The target was a DUF2577 domain-containing protein from Lactococcus.

Target sequence: MAGEWLIKKLTEQGGKDSQYSDVLFGTVTSDSPIEVLVGNNMPLPNSLINTGRFNKSRKVEIDGSESTILERLNKGDRVALLRGHGGQSFYILDKV

Starting minibinder: SIEEMERALLEYFARAFKRNAPFADEEEREKFRQLIKSLLREILKPYGVSPEEVDREFEELVNQ

Here is the predicted structure of the unmutated complex.
Amino acid sequence: MAGEWLIKKLTEQGGKDSQYSDVLFGTVTSDSPIEVLVGNNMPLPNSLINTGRFNKSRKVEIDGSESTILERLNKGDRVALLRGHGGQSFYILDKV
Amino acid sequence: SIEEMERALLEYFARAFKRNAPFADEEEREKFRQLIKSLLREILKPYGVSPEEVDREFEELVNQ
């Protein structure tokens, strides 16, 4: 939450121009499969999206007990993305 | 202050890396690491933070 706010403030205060062109903001438009619309006009198909930790389950052991970590992306969620080198992939960093 | 902003940015992105890294294979993880470092260098350059200092501070936080 605080980090999300910080990223938004930096992009708003520095302007939206190419200074931070590797950070993009979008809305999840499909959750099965995951698709994202960046801004108003750049749809990203699922094949270009790495969901990061989202929609992936991972079992962990905490104090001898097994727990499952699963964070989901849903339609309408706002996300920050990192544009990969070469523009071939976009990595979902976090919800915003 | 600028020092507080630098620390907040470094801590945010180091935390983001550590939260996402277990879900990535080695190649994806390294690409993510380098993307974050590149972004932090650009954000902090106008404030006089060298790329080498950014890299060092980020890695220290990631390896805690």

Every structure and binding outcome here came from prediction, and nothing was measured.

In round 1, changing the binder's Tyr12 to Arg, Pro22 to Glu and Phe32 to Leu was predicted to be highly unfavorable for binding. Tyr12 had rested on the target's helical Gly3 and Ile7, Pro22 on its Arg58, and Phe32 on its strand residues Leu82, Tyr91 and Leu93. The variant could not be placed reliably. A charged arginine may have suited the nonpolar helix surface poorly, though no single substitution could be blamed.

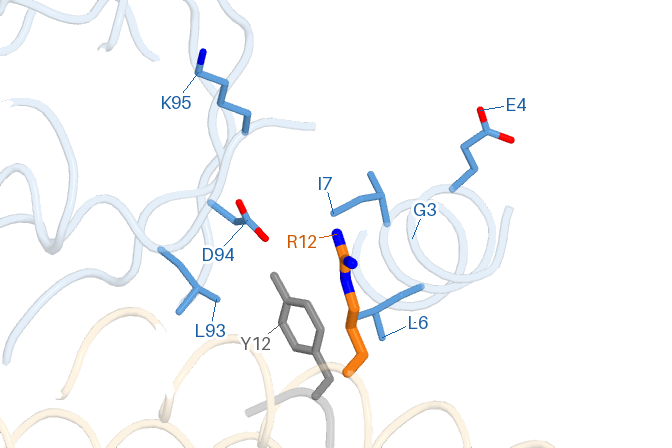
Tyr12 to Arg near target Gly3, Ile7 and Asp94, with the old side chain gray, the new one orange and target residues blue. The close-ups each come from a single predicted structure, whose polar contacts are dashed; a bond that most other predictions lack is treated as absent in the text.

For round 2, Tyr12 to Phe, Asn20 to Val and Phe32 to Ile, the computed verdict was much worse binding than the start, with no dependable pose. The binder's Asn20 had hydrogen-bonded to the backbone of target Arg53 and touched both that residue and Tyr91. Valine's side chain could not make that bond, while the other substitutions removed a hydroxyl and an aromatic ring.

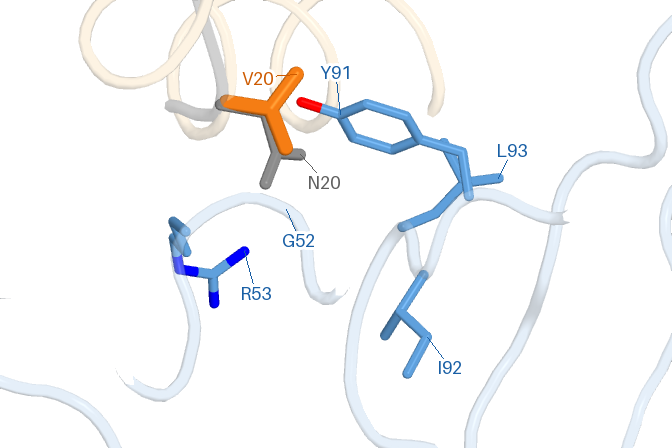
Asn20 to Val near target Gly52, Arg53 and Tyr91.

Round 3 examined Phe23 to Ile alone, and the result was a loss in predicted binding. The binder's ring had lain against target Arg53, Lys56 and Arg58, and without it the pose became uncertain. Those basic side chains probably preferred an aromatic face, which offers cation–π interactions that isoleucine cannot.

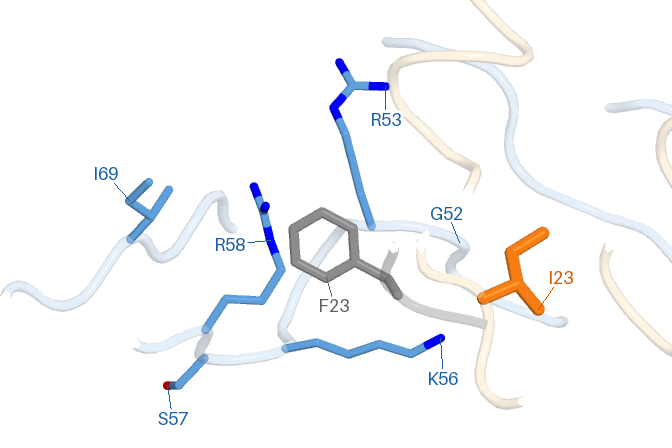
Phe23 to Ile among target Arg53, Lys56 and Arg58.

In round 4, Tyr12 to Glu, Phe32 to Leu and Ile36 to Phe rendered the modelled binding far weaker. The binder's Ile36 had only grazed target Leu82. A ring there did not make up for replacing two contacting aromatics and may have added crowding, but there was no trustworthy complex in which to check.

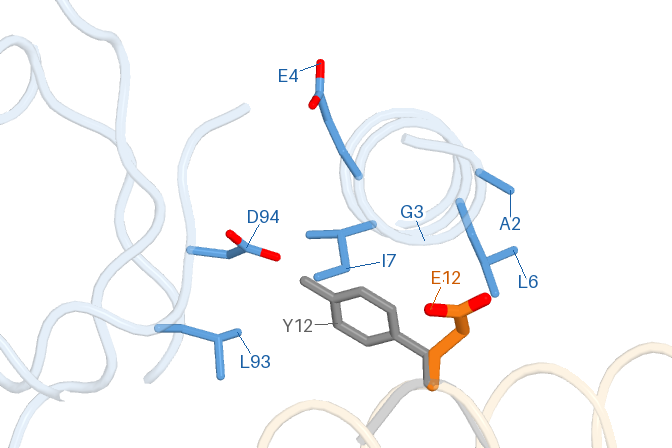
Tyr12 to Glu, overlaid on the incumbent's pose, near target Gly3, Glu4, Ile7 and Asp94.

Round 5 paired Phe23 to Asp with Phe32 to Leu, which was computed to be strongly unfavorable and left the placement unresolved. Aspartate might have seemed a natural partner for target Arg53, Lys56 and Arg58, but it lacked the broad surface they had leaned on. Its share of the loss could not be separated from the leucine's.

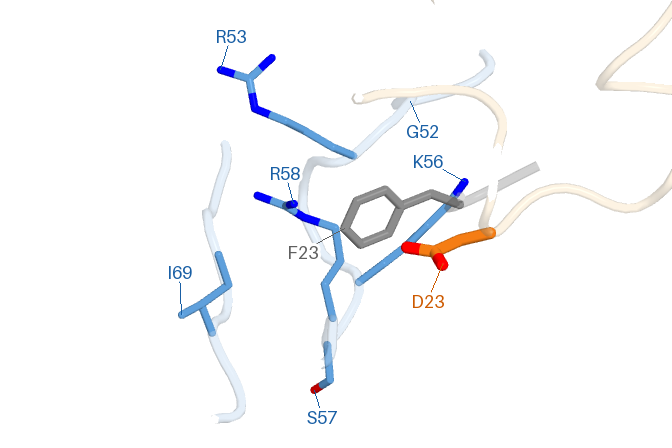
Phe23 to Asp beside target Arg53, Lys56 and Arg58.

The verdict on Asn20 to Met, in round 6, was that predicted binding worsened, again without a settled pose. Methionine offered more nonpolar surface for target Tyr91 but no hydrogen-bond donor for the Arg53 backbone. Together with the earlier valine variant, this suggested that the small amide itself mattered.

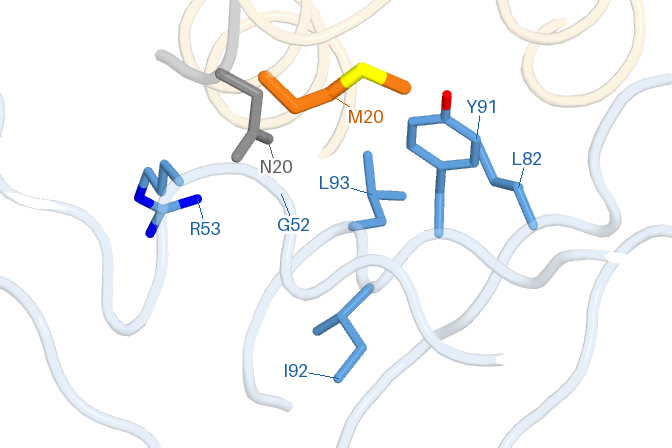
Asn20 to Met near target Arg53, Tyr91 and Leu93.

Round 7 tested Leu9 to Phe with Phe13 to Tyr and gave a large computed loss against the incumbent, still the starting design. The binder's Leu9 had nestled against target Leu6 and Leu10, and its Phe13 against target Ile7. Extra bulk or a buried hydroxyl could have spoiled this hydrophobic fit, though the model was too uncertain to say which.

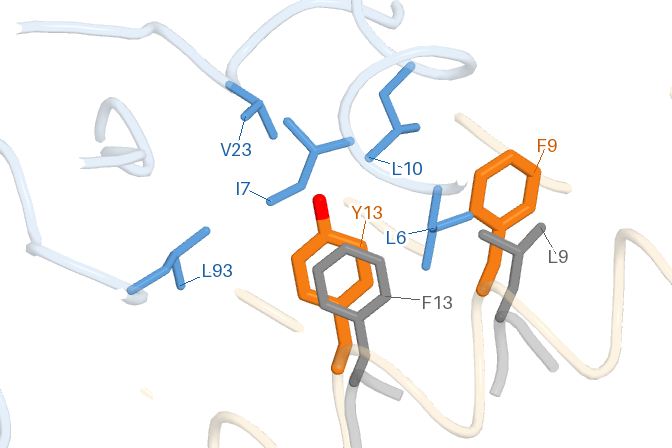
Leu9 to Phe and Phe13 to Tyr facing target Leu6, Ile7 and Leu10.

In round 8, Tyr12 to Leu and Phe23 to Asp made the expected binding much weaker, and no convincing pose emerged. The binder gave up rings at two separate patches, the target's Gly3 and Ile7 and its basic cluster, so it plausibly lost two anchors at once.

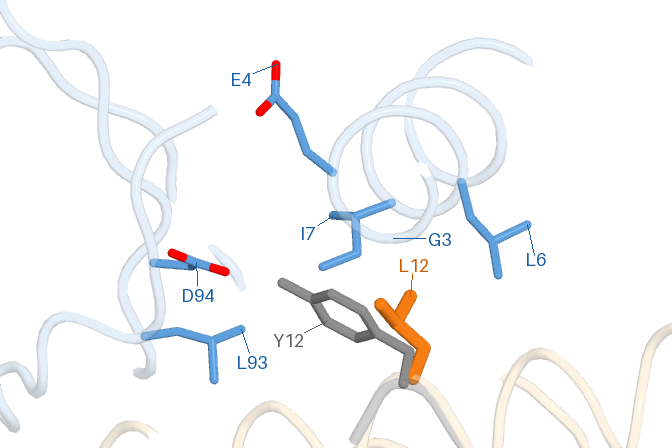
Tyr12 to Leu, overlaid on the incumbent's pose, near target Gly3, Leu6 and Ile7.

Ala8 to Tyr with Leu9 to Ile, in round 9, was predicted to be unfavorable. The binder's Ala8 had merely brushed target Leu6, whereas the tyrosine reached Ala2 and Trp5. Binder Met5 and Tyr12 also picked up target Trp5 and Leu6, respectively. However, Ile9 kept target Leu6 and lost Leu10, a contact that perhaps mattered more than those gained.

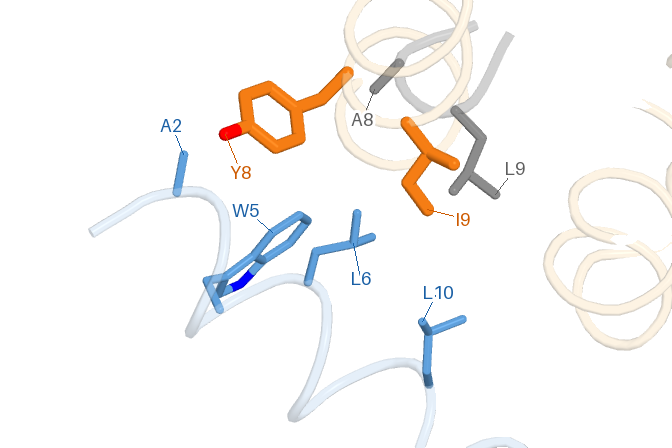
Ala8 to Tyr and Leu9 to Ile beside target Ala2, Trp5, Leu6 and Leu10.

For Ile43 to Phe, in round 10, the computed verdict was roughly steady binding. The side chain left target Tyr20 for Leu10 and Gln13, and the binder's Phe13 also reached that leucine. This looked like an even trade, and the starting design remained the incumbent.

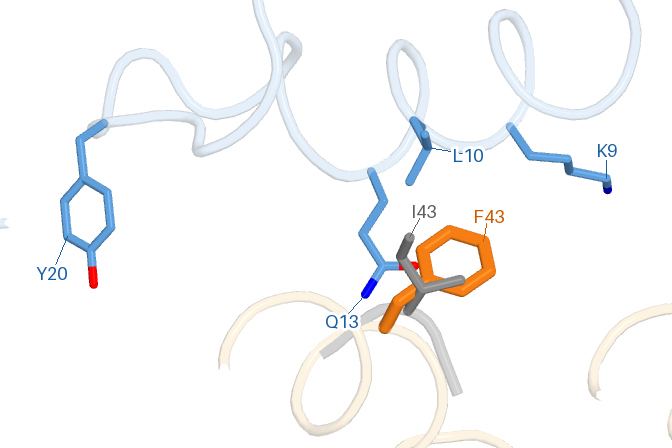
Ile43 to Phe near target Leu10, Gln13 and Tyr20.

Round 11 examined Leu9 to Trp with Glu28 to His, and predicted binding fell far below the incumbent's, with no credible placement. Tryptophan may have been too large to sit against target Leu6 and Leu10, as phenylalanine may have been earlier. Replacing the binder's Glu28 also put its hydrogen bond to target Asn50 at risk.

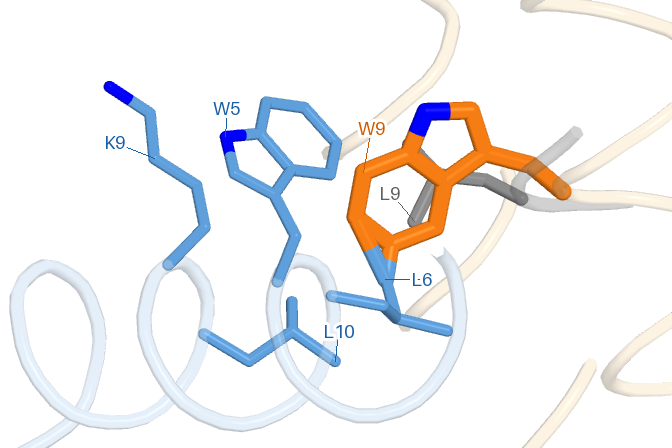
Leu9 to Trp near target Trp5, Leu6, Lys9 and Leu10.

In round 12, Ala24 to His rendered the predicted binding stronger, and this variant became the incumbent. Neither residue at this binder loop position held a steady target contact, so direct contacts did not explain the gain. Elsewhere, binder Tyr12 gained packing with target Leu6 and a hydrogen bond to Asp94, and binder Asn20 moved its packing from target Arg53 to Gly52. The binder's Pro22 and Phe23 let go of target Arg58 and Arg53, respectively.

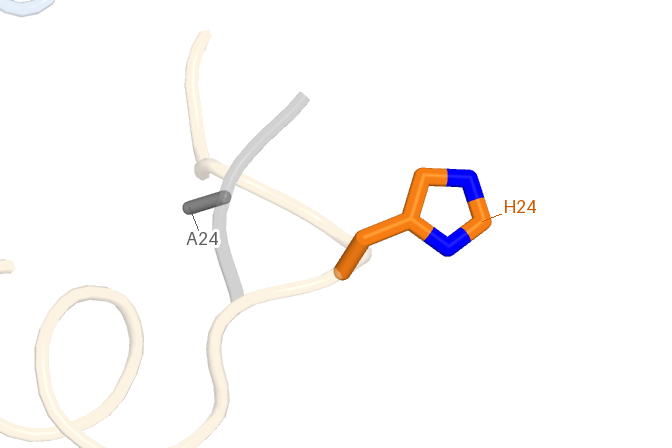
Ala24 to His, with the unsubstituted binder overlaid on the variant's pose and no target residue close enough to draw.

Round 13 added Tyr12 to Met and Glu28 to Leu to the His24 design, a pair modelled as very unfavorable and lacking a reliable pose. In the incumbent, Tyr12 had hydrogen-bonded to target Asp94, and Glu28 to target Ser89 and Tyr91. Nonpolar replacements could not keep those bonds, and methionine may also have covered the target helix less well.

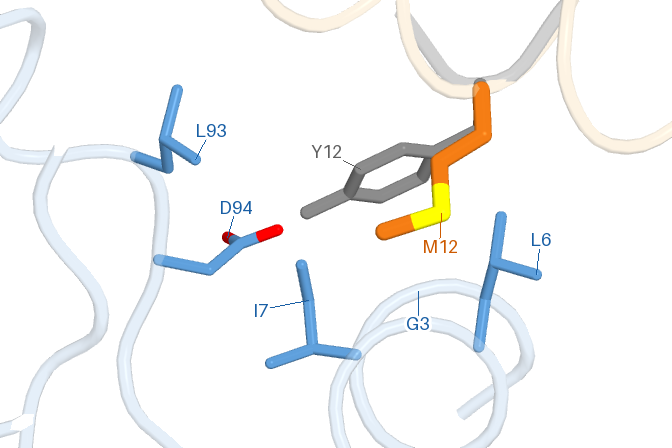
Tyr12 to Met, overlaid on the incumbent's pose, near target Leu6, Ile7 and Asp94.

For round 14, Ile2 to Phe, Leu39 to Ala and Glu42 to Gly, the verdict was improved predicted binding, and all three were carried forward. The binder's Leu39 had touched target Tyr20 and Val23, and its Glu42 the same tyrosine. Ala39 only skimmed target Asp22, Val23 and Leu82, while Gly42 and Phe2 held no steady contact.

The pose shifted, bringing binder Met5 onto target Leu6 and binder Phe13 onto target Ile7 and Leu93. Binder Tyr12 lost its recently gained contacts, and Glu28 its bond to target Ser89. Smaller side chains may have let the helices resettle, but no substitution was tested alone.

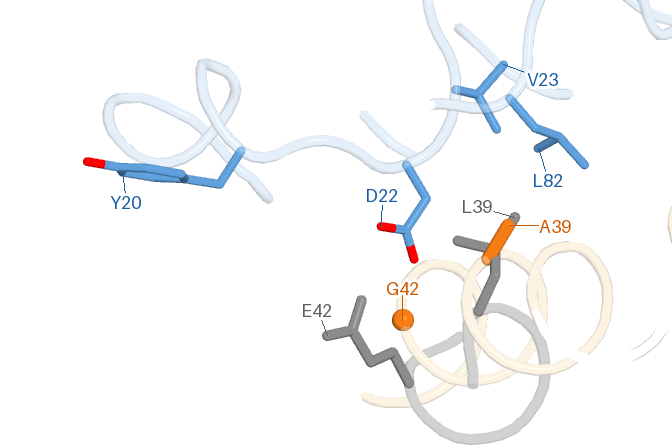
Leu39 to Ala and Glu42 to Gly near target Tyr20, Asp22, Val23 and Leu82.

Round 15 tested Phe13 to Glu with Arg19 to His, and the result was a large predicted loss, with the placement in doubt. Glutamate put a charge where the binder's ring had met target Ile7 and Leu93, probably a costly burial. Histidine would have eased the repulsion between binder Arg19 and target Arg53, but likely sacrificed salt bridges to target Glu71 and Asp94.

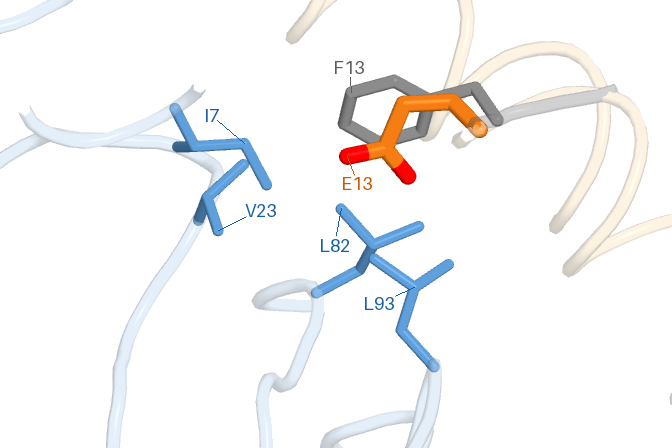
Phe13 to Glu, overlaid on the incumbent's pose, near target Ile7, Val23, Leu82 and Leu93.

In round 16, Phe32 to Leu and Ser38 to Arg made the computed binding stronger, and both were kept. The binder's Ser38 had hydrogen-bonded to target Asp22. Arginine lay against that aspartate, formed a salt bridge with it, and hydrogen-bonded to the target's His85 and Arg83 backbone. Leu32 retained target Tyr91 but gave up Leu82 and Leu93.

Elsewhere, binder Phe2 reached target Leu10, and binder Asn20 gained packing and a hydrogen bond with target Tyr91. Binder Leu35 and Ile36 lost target Tyr91 and Leu82, respectively. The arginine's network was a plausible source of the gain, though it was not isolated. Leu32 was at least tolerated here, despite appearing in three much poorer variants.

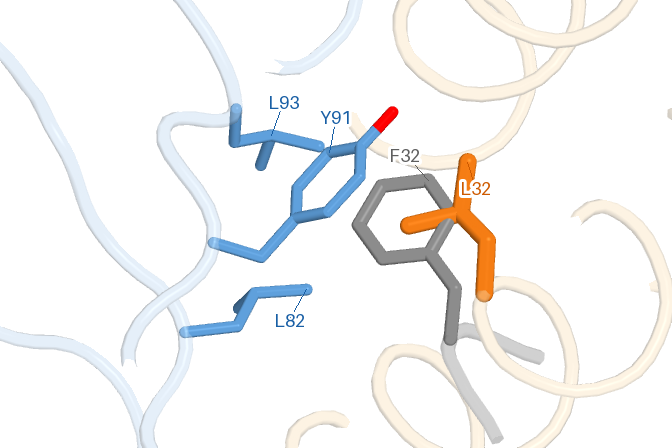
Phe32 to Leu beside target Leu82, Tyr91 and Leu93.

That design was the best overall and was predicted to bind far better than the start. It carried Ile2 to Phe, Ala24 to His, Phe32 to Leu, Ser38 to Arg, Leu39 to Ala and Glu42 to Gly.

Final sequence: SFEEMERALLEYFARAFKRNAPFHDEEEREKLRQLIKRALRGILKPYGVSPEEVDREFEELVNQ

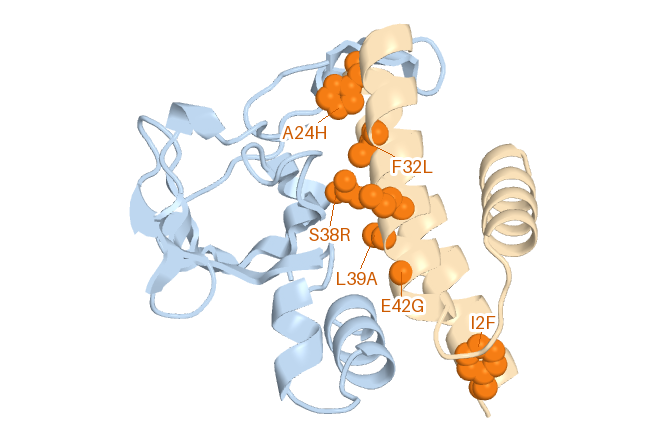
The whole final complex, with the target pale blue, the binder pale orange and side chains that differ from the start as orange spheres.

The predictions favored a binder that covered the target's helical Leu6, Ile7 and Leu10 with hydrophobic side chains, here Phe2, Met5, Leu9, Tyr12, Phe13, Ile43 and Tyr47. Single substitutions supported a small amide at binder position 20 for the target's Arg53 backbone, and an aromatic ring at 23 for its basic cluster. The best model also placed binder His24 and Leu32 against target Tyr91, binder Leu35 against target Leu82, and a long cationic side chain at 38 against target Asp22, with small residues at 39 and 42.

The predictions disfavored nonpolar replacements for binder Asn20 and removal of the ring at 23. On the less certain evidence of combined substitutions, they also argued against replacing Tyr12, putting large aromatics at 9, or adding polarity at 13.